The target is a winged helix-turn-helix domain-containing protein from Aeromonas, possibly a single domain of it, and the binder is a 113-residue nanobody (VHH).

Target sequence: MSNKNYKIAEDIIFSAAIFKLSKGERDIKLSNKEAELLEMLCDEAGSVIARGKLQETLWPNQDNTDTNLNRQILSLRRKLESIGLLDAIDTIPRVGYIFCAPVEISGEEEETVATDNIMPTPASMPQPRRQYSRRRYDQ

Starting design: DVQLVESGGGLVQPGGSLRLSCAASESGSSLRNMAWYRQGPGEQRELVAVITTYLLTYYADSVKGRFTISRDNAKNMVYLLMSNLRPEDTAVYYCNRLSGGPWGQGTQVTVSS

Computed backbone of the complex, before any changes:
Amino acid sequence: MSNKNYKIAEDIIFSAAIFKLSKGERDIKLSNKEAELLEMLCDEAGSVIARGKLQETLWPNQDNTDTNLNRQILSLRRKLESIGLLDAIDTIPRVGYIFCAPVEISGEEEETVATDNIMPTPASMPQPRRQYSRRRYDQ
Amino acid sequence: DVQLVESGGGLVQPGGSLRLSCAASESGSSLRNMAWYRQGPGEQRELVAVITTYLLTYYADSVKGRFTISRDNAKNMVYLLMSNLRPEDTAVYYCNRLSGGPWGQGTQVTVSS
Repeated sequence: MSNKNYKIAEDIIFSAAIFKLSKGERDIKLSNKEAELLEMLCDEAGSVIARGKLQETLWPNQDNTDTNLNRQILSLRRKLESIGLLDAIDTIPRVGYIFCAPVEISGEEEETVATDNIMPTPASMPQPRRQYSRRRYDQ
Repeated sequence: DVQLVESGGGLVQPGGSLRLSCAASESGSSLRNMAWYRQGPGEQRELVAVITTYLLTYYADSVKGRFTISRDNAKNMVYLLMSNLRPEDTAVYYCNRLSGGPWGQGTQVTVSS
């Protein structure tokens, strides 16, 4: 489990290391597998993740993990919906899943952003696929 | 439920452009996460582009940089702007909710010299 914090849709914090979703004063605890699943989805937000990749990562060396994955997706969806995050995980039949909400990684492991990292290597160029229109008006 | 009607297809030369439209025939519900799919002759339907309710977009590798998906929620419309079309883009194009649902008739796009 990583030490990353994810900011989802402006007002939800996913703290992966402590298995927690937060919105304001409301906290929801995730199981270990739910947190691992959500971390994978958030790391690949806006991209389709194949079922096989999820299964291999979450249940290495196990066969017949379809029921396990389906159960975890359903459970995670319910918890996300309970904290107000609707339509955040979609299913692409026979292919996999996609995380459809904006994700910002807080405390990203960019502590190595030294003065010379202004000139990124080509392998680190951001993907142009994501469009993010956000409301940041706080009351 | 939502009935979706695709339009804007046609015959176009390679390198040309088309703009497809997807209209909800019933008002009242949001489109949610939406996608364009296509199905070529004898092929299975494949995902082409996605636009989420949060306006994030995703494209199949084969169309990146050439196709642009957009939406107008006030009109319950989703669009696919296709540029620099190639013969392999020839297919019936469908819109639907990302998770699936009833399919419309689609709109034929034919790219031929």

The site combines target strands carrying Asp90, Ile92 and Ile98 with loops carrying Val48, Leu86, Asp87 and Cys100 to Pro102. Numbering runs sequentially along each chain and follows no antibody scheme. All structures and binding outcomes here are computed rather than measured.

At the start, binder Arg32 in CDR1 forms a salt bridge with target Asp87, and its neighbour Asn33 hydrogen bonds to the target's Asp90 and Asp87 backbone. In CDR2, Thr52 and Tyr54 hydrogen bond to the target backbone, while Leu56 and Tyr58 add nonpolar contact. Leu98 of CDR3 rests on target Asp90 and Ile92.

The first mutant combines N33V in CDR1 with T52L and L56Q in CDR2. Once these are introduced, the predicted interaction with the target weakens. Valine and leucine lack the polar groups that binder Asn33 offers target Asp87 and Asp90, and that binder Thr52 offers the backbone of target Cys100. Glutamine replaces a leucine lying against target Ala101. Lost hydrogen bonds are a plausible cause, but the mutant cannot be placed reliably on the target.

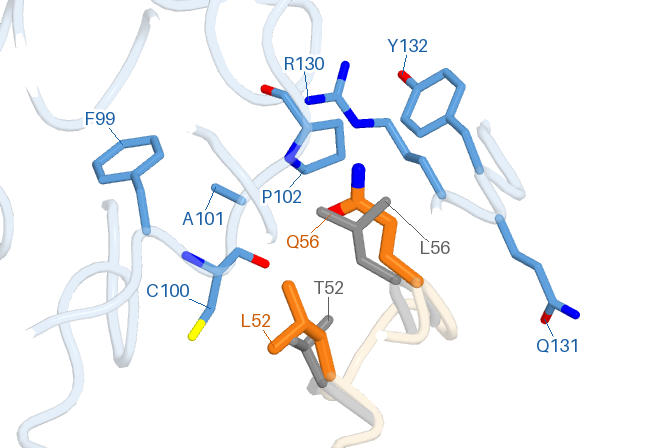
L56Q and T52L are overlaid on the earlier pose near target Cys100, Ala101 and Pro102, with old side chains gray, new ones orange and target residues blue. The close-ups each come from a single predicted structure, whose polar contacts are dashed; the text goes by what most predictions agree on, which may be fewer bonds.

Carrying T57E in CDR2, the binder is expected to attach with about equal firmness. Binder Thr57 only grazes target Gly46, so there may be little to lose, although the placement of the glutamate is uncertain. The starting design stays.

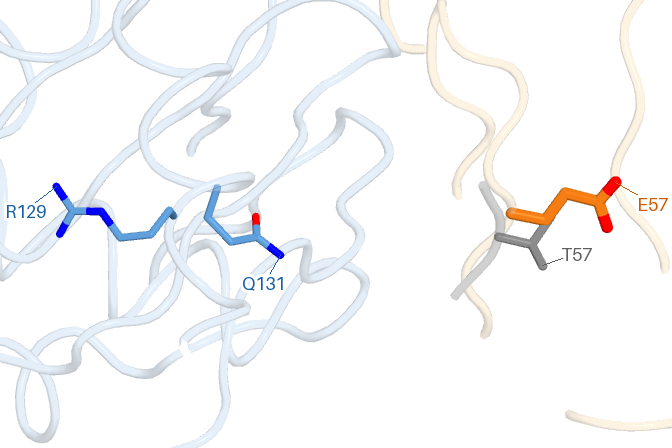
T57E is shown with target Arg129 and Gln131.

Of the two, the best design so far and a mutant with L55G in CDR2 and S99N in CDR3, the better predicted binder is the mutant, by a wide margin. Binder Ser99 only brushes target Asp90, Thr91 and Pro93. The longer asparagine, whose amide can both donate and accept hydrogen bonds, bonds to target Asp90 and the Thr91 backbone and sits against Pro93. Binder position 55 has no stable contact before or after, but glycine could help by letting the loop bend differently, so the credit cannot be divided. Both substitutions are carried forward.

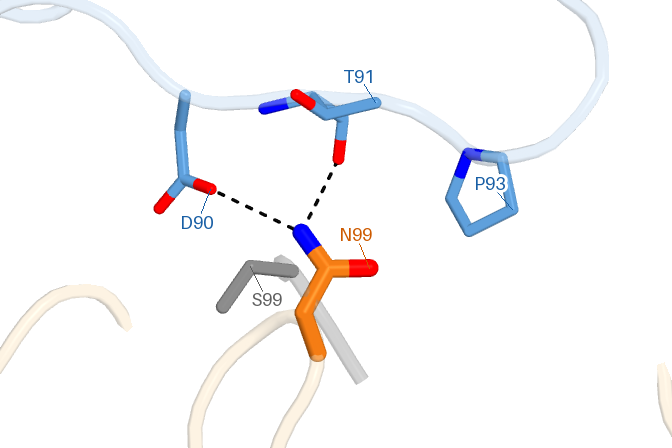
S99N is shown with target Asp90, Thr91 and Pro93.

In terms of predicted binding, the CDR2 substitutions T52F, T57L and Y58W make the binder superior to the best design so far. Binder Phe52 gives up the threonine's hydrogen bond to the target Cys100 backbone and lays its ring against target Ile98 and Cys100. At binder position 58, contact moves from target Val48 and Ile98 to Ile92, while binder Leu57 finds no lasting partner.

The binder also shifts, losing the bond from its Asn33 to the target Asp87 backbone and the contacts of its Leu56 and Leu98 with target Ala101 and Ile92, respectively. Covering nonpolar target side chains with large rings may outweigh these losses. All three substitutions are kept.

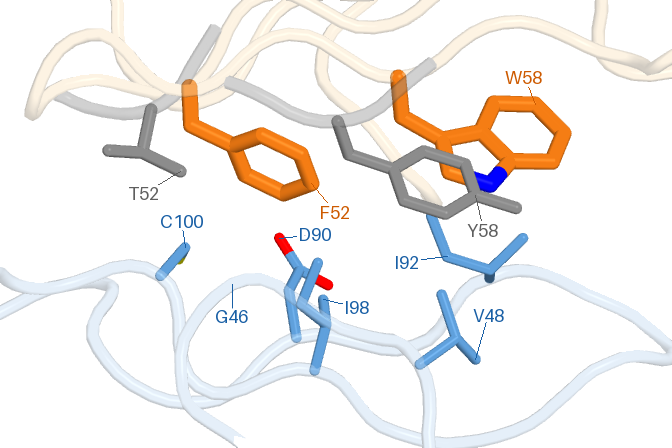
T52F and Y58W are shown with target Val48, Ile92, Ile98 and Cys100.

In the presence of Y54F in CDR2 and N99Y in CDR3, modelled binding appears greatly diminished. Binder Tyr54 bonds to the backbone of target Leu86 and lies on target Ala101 and Pro102; phenylalanine keeps the ring but lacks the hydroxyl. A bulky tyrosine is unlikely to reproduce the bonds from binder Asn99 to target Asp90 and Thr91. No dependable pose emerges, and either change could be responsible.

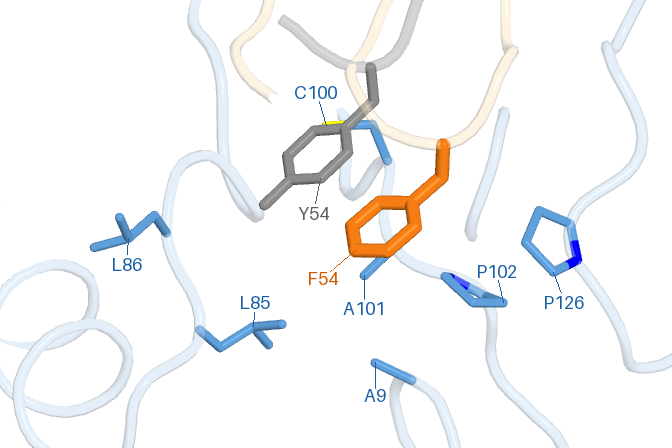
Y54F is shown with target Leu85, Leu86, Ala101 and Pro102.

If a mutant with R32K in CDR1 and G55I and W58Y in CDR2 is tested, it is predicted to come out far behind the best design so far. Lysine keeps the charge that binder Arg32 presents to target Asp87, but has less reach. Isoleucine may stiffen the loop where binder Gly55 skims target Tyr132 and Tyr137, and tyrosine offers target Ile92 a smaller ring. These remain conjectures, since the mutant has no well-defined placement.

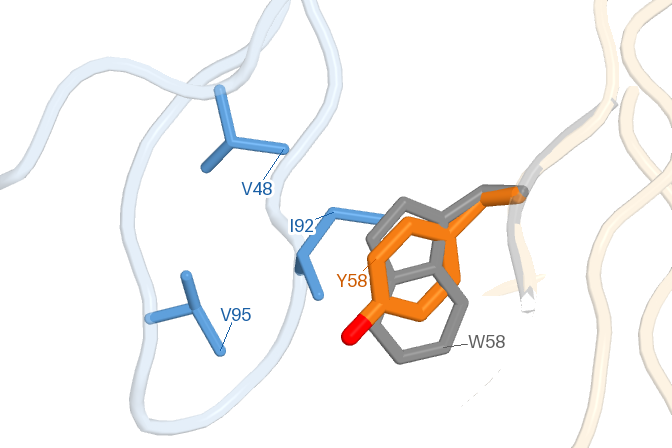
W58Y is overlaid on the earlier pose beside target Val48, Ile92 and Val95.

Once T53L and G55R in CDR2 and L98T in CDR3 are introduced, the computed interaction weakens sharply. Binder positions 53 and 55 touch the target only lightly, before and after. Binder Thr98 adds a hydrogen bond to target Asp90, and in a shifted pose binder Asn33 gains bonds to target Asp87. However, binder Asn99 loses its bonds to target Asp90 and Thr91, which suggests that new hydrogen bonds nearby do not make up for these.

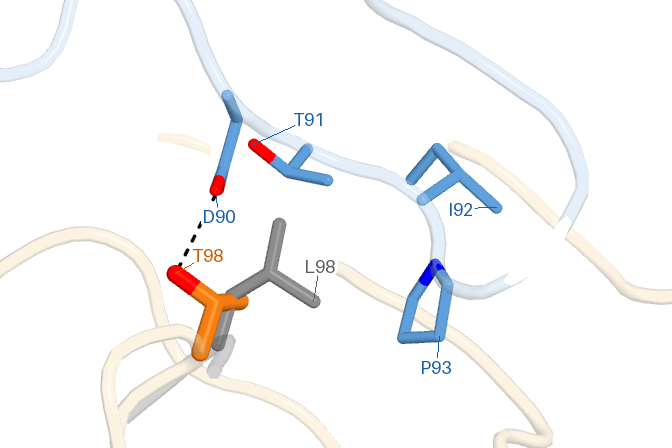
L98T is shown with target Asp90, Thr91, Ile92 and Pro93.

Carrying G55L and W58Y, which restore two starting CDR2 residues, the binder is expected to attach much less firmly. Binder Tyr58 still reaches target Ile92 and also meets Val48, while binder Leu55 makes no steady contact. Next to it, binder Tyr54 loses its bond to the target Leu86 backbone. Glycine may allow the loop shape that this bond needs, though the smaller ring at position 58 could matter too.

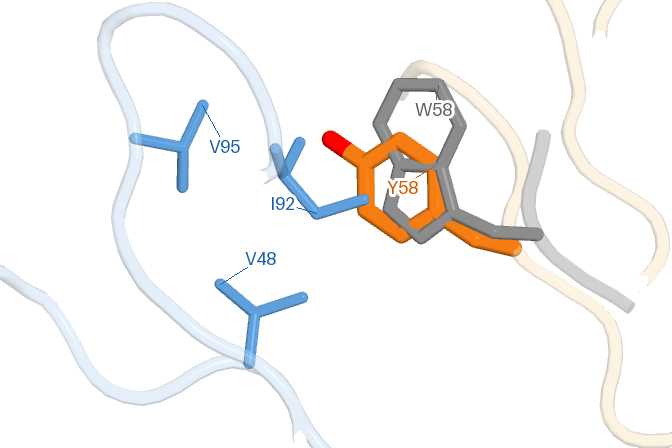
W58Y is shown with target Val48, Ile92 and Val95.

Between the best design so far and the CDR2 mutant with F52T and W58Y, the better predicted binder is the former, by far. The pose shifts and earlier contacts return: binder Thr52 and Asn33 bond to the target backbone at Cys100 and Asp87, and binder Tyr58 leaves target Ile92 for Val48 and Ile98. This patch seems to reward broad aromatic contact more than those hydrogen bonds. Binder Leu57 is still present, so it does not appear to deliver the earlier gain by itself.

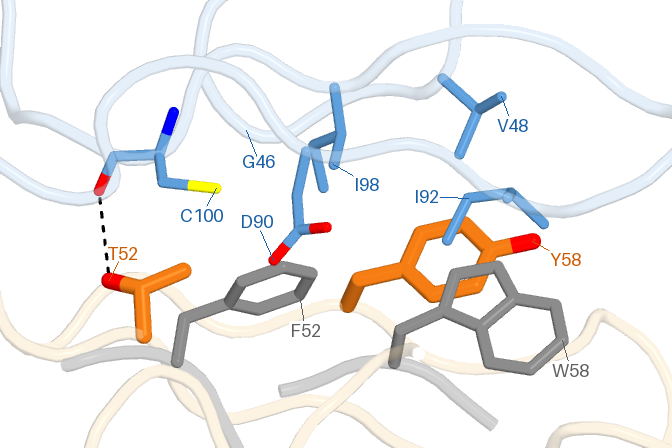
F52T and W58Y are shown with target Val48, Ile92, Ile98 and Cys100.

For binding the target, Y54I and W58F in CDR2 are predicted to make the binder far inferior to the best design so far. Isoleucine has neither a hydroxyl for the target Leu86 backbone nor a flat ring for target Ala101 and Pro102. Phenylalanine offers target Ile92 less surface than tryptophan. The modelled complex is too uncertain to show which loss matters.

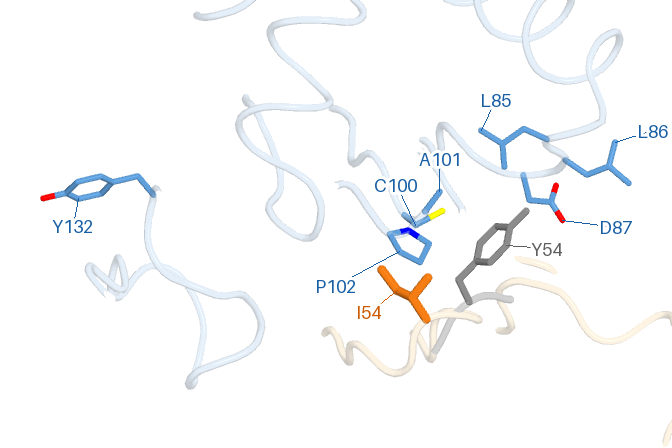
Y54I is shown with target Leu86, Ala101, Pro102 and Tyr132.

With R32D in CDR1 and L57V and Y59W in CDR2 present, predicted binding appears much reduced. Aspartate puts a negative charge where binder Arg32 pairs with target Asp87, probably turning attraction into repulsion. Binder Leu57 and Tyr59 have no regular target contact, but replacing them could disturb the loop, and there is no trustworthy pose to check.

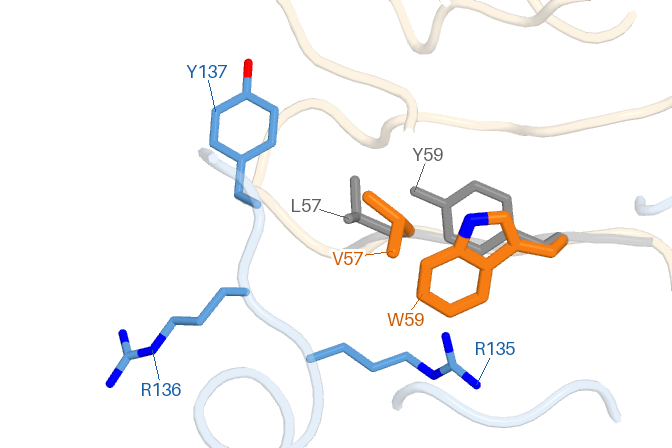
Y59W and L57V are overlaid on the earlier pose near target Arg135, Arg136 and Tyr137.

If Y54E and G55D are tested together in CDR2, the mutant is expected to fall far behind the best design so far. It trades the ring on target Ala101 and Pro102, along with the flexible glycine, for adjacent carboxylates. Burying charge against this largely nonpolar loop is likely to be costly, although the mutant's own contacts are unresolved.

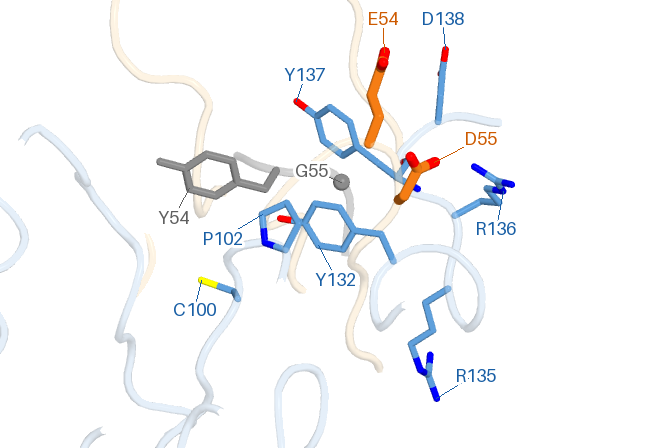
Y54E and G55D are overlaid on the earlier pose near target Cys100, Pro102, Tyr132 and Tyr137.

Once R32Y in CDR1 and I51V in CDR2 are introduced, the modelled interaction weakens. The uncharged binder Tyr32 hardly meets target Asp87, where arginine provides both close contact and a salt bridge. Binder position 51 has no consistent target contact with either side chain, so the missing charge pair is the likelier cause, though it is not tested alone.

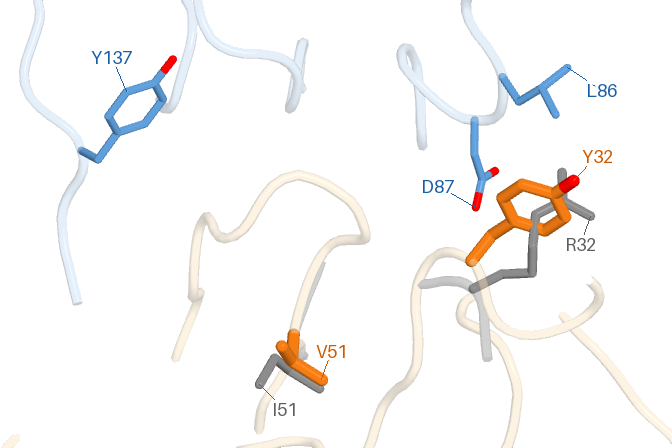
R32Y and I51V are shown with target Leu86, Asp87 and Tyr137.

Carrying F52Y, Y54V and G55M in CDR2, the binder is predicted to hold the target far less firmly. Tyrosine adds a polar hydroxyl to the ring facing target Ile98 and Cys100, valine's side chain cannot bond to target Leu86, and methionine restricts the backbone more than glycine does. Any of these could contribute, and no convincing pose is found.

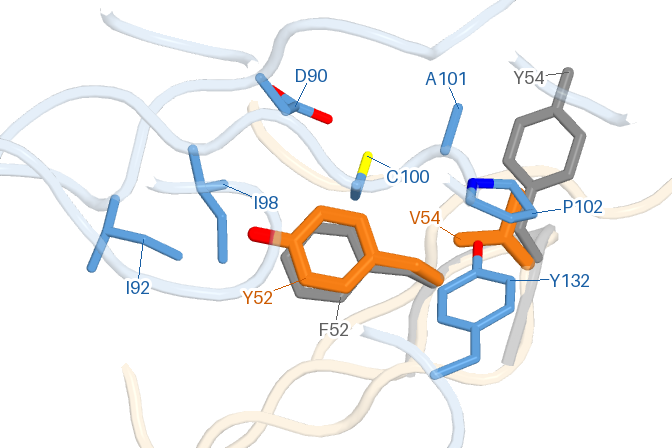
F52Y and Y54V are overlaid on the earlier pose near target Ile98, Cys100, Ala101 and Pro102.

Of the best design so far and the CDR2 mutant T53I, the better predicted binder is the mutant. Binder Thr53 only grazes target Asp87, and isoleucine makes similarly faint contact with target Leu86 and Asp87, so direct contacts explain little. Binder Asn33, however, regains its bond to the target Asp87 backbone. Isoleucine is β-branched like threonine but larger and nonpolar, and may help settle the neighbouring loops. The substitution is carried forward.

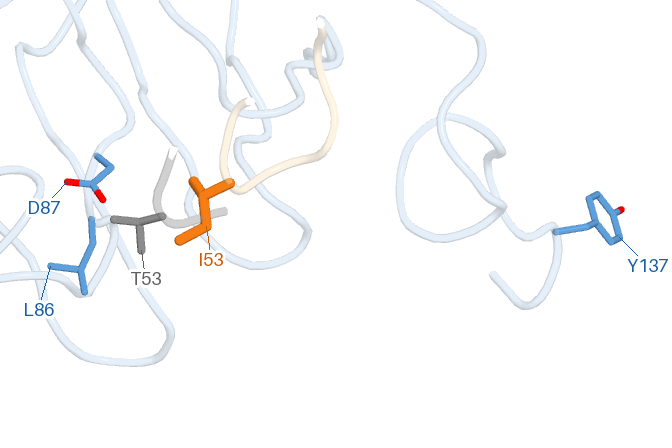
T53I is shown with target Leu86, Asp87 and Tyr137.

In terms of computed binding, F52V in CDR2 leaves the binder far inferior to the best design so far. Valine is nonpolar but probably too short to span target Ile98 and Cys100 as the phenyl ring does. Its placement is uncertain, yet this single substitution suggests that hydrophobicity alone is not enough here.

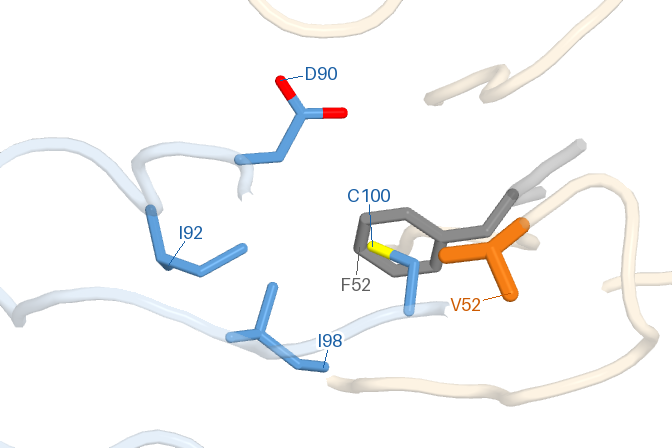
F52V is shown with target Asp90, Ile92, Ile98 and Cys100.

The best design overall carries T52F, T53I, L55G, T57L, Y58W and S99N. It is predicted to bind far better than the starting design, and its interface is modelled with confidence.

Final design: DVQLVESGGGLVQPGGSLRLSCAASESGSSLRNMAWYRQGPGEQRELVAVIFIYGLLWYADSVKGRFTISRDNAKNMVYLLMSNLRPEDTAVYYCNRLNGGPWGQGTQVTVSS

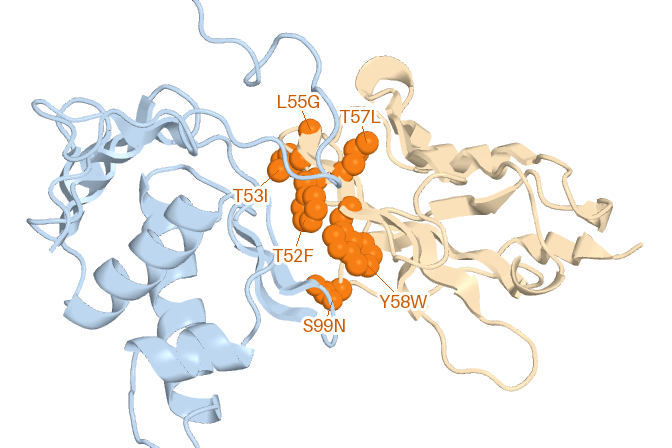
The final complex is shown with the target pale blue, the binder pale orange and the side chains that differ from the start as orange spheres.

The predictions favor a binder that covers this target's nonpolar patch with aromatic CDR2 side chains: Phe52 on target Ile98 and Cys100, Trp58 on target Ile92, and Tyr54 on target Leu85 and Cys100 to Pro102, with a hydrogen bond to the target Leu86 backbone. Binder Leu56 and framework Leu47 extend this surface. The target's aspartates call for polar partners: a positive binder Arg32 for target Asp87, and the amides of binder Asn33 and Asn99 for target Asp90 and the nearby backbone. Isoleucine at binder position 53 and, less certainly, glycine at 55 seem to help indirectly.

The predictions disfavor shrinking binder Phe52. On the weaker evidence of combined substitutions, they also disfavor replacing the binder's Tyr54, Gly55 or Trp58, removing the charge of its Arg32, or disturbing the hydrogen bonds of its Asn99.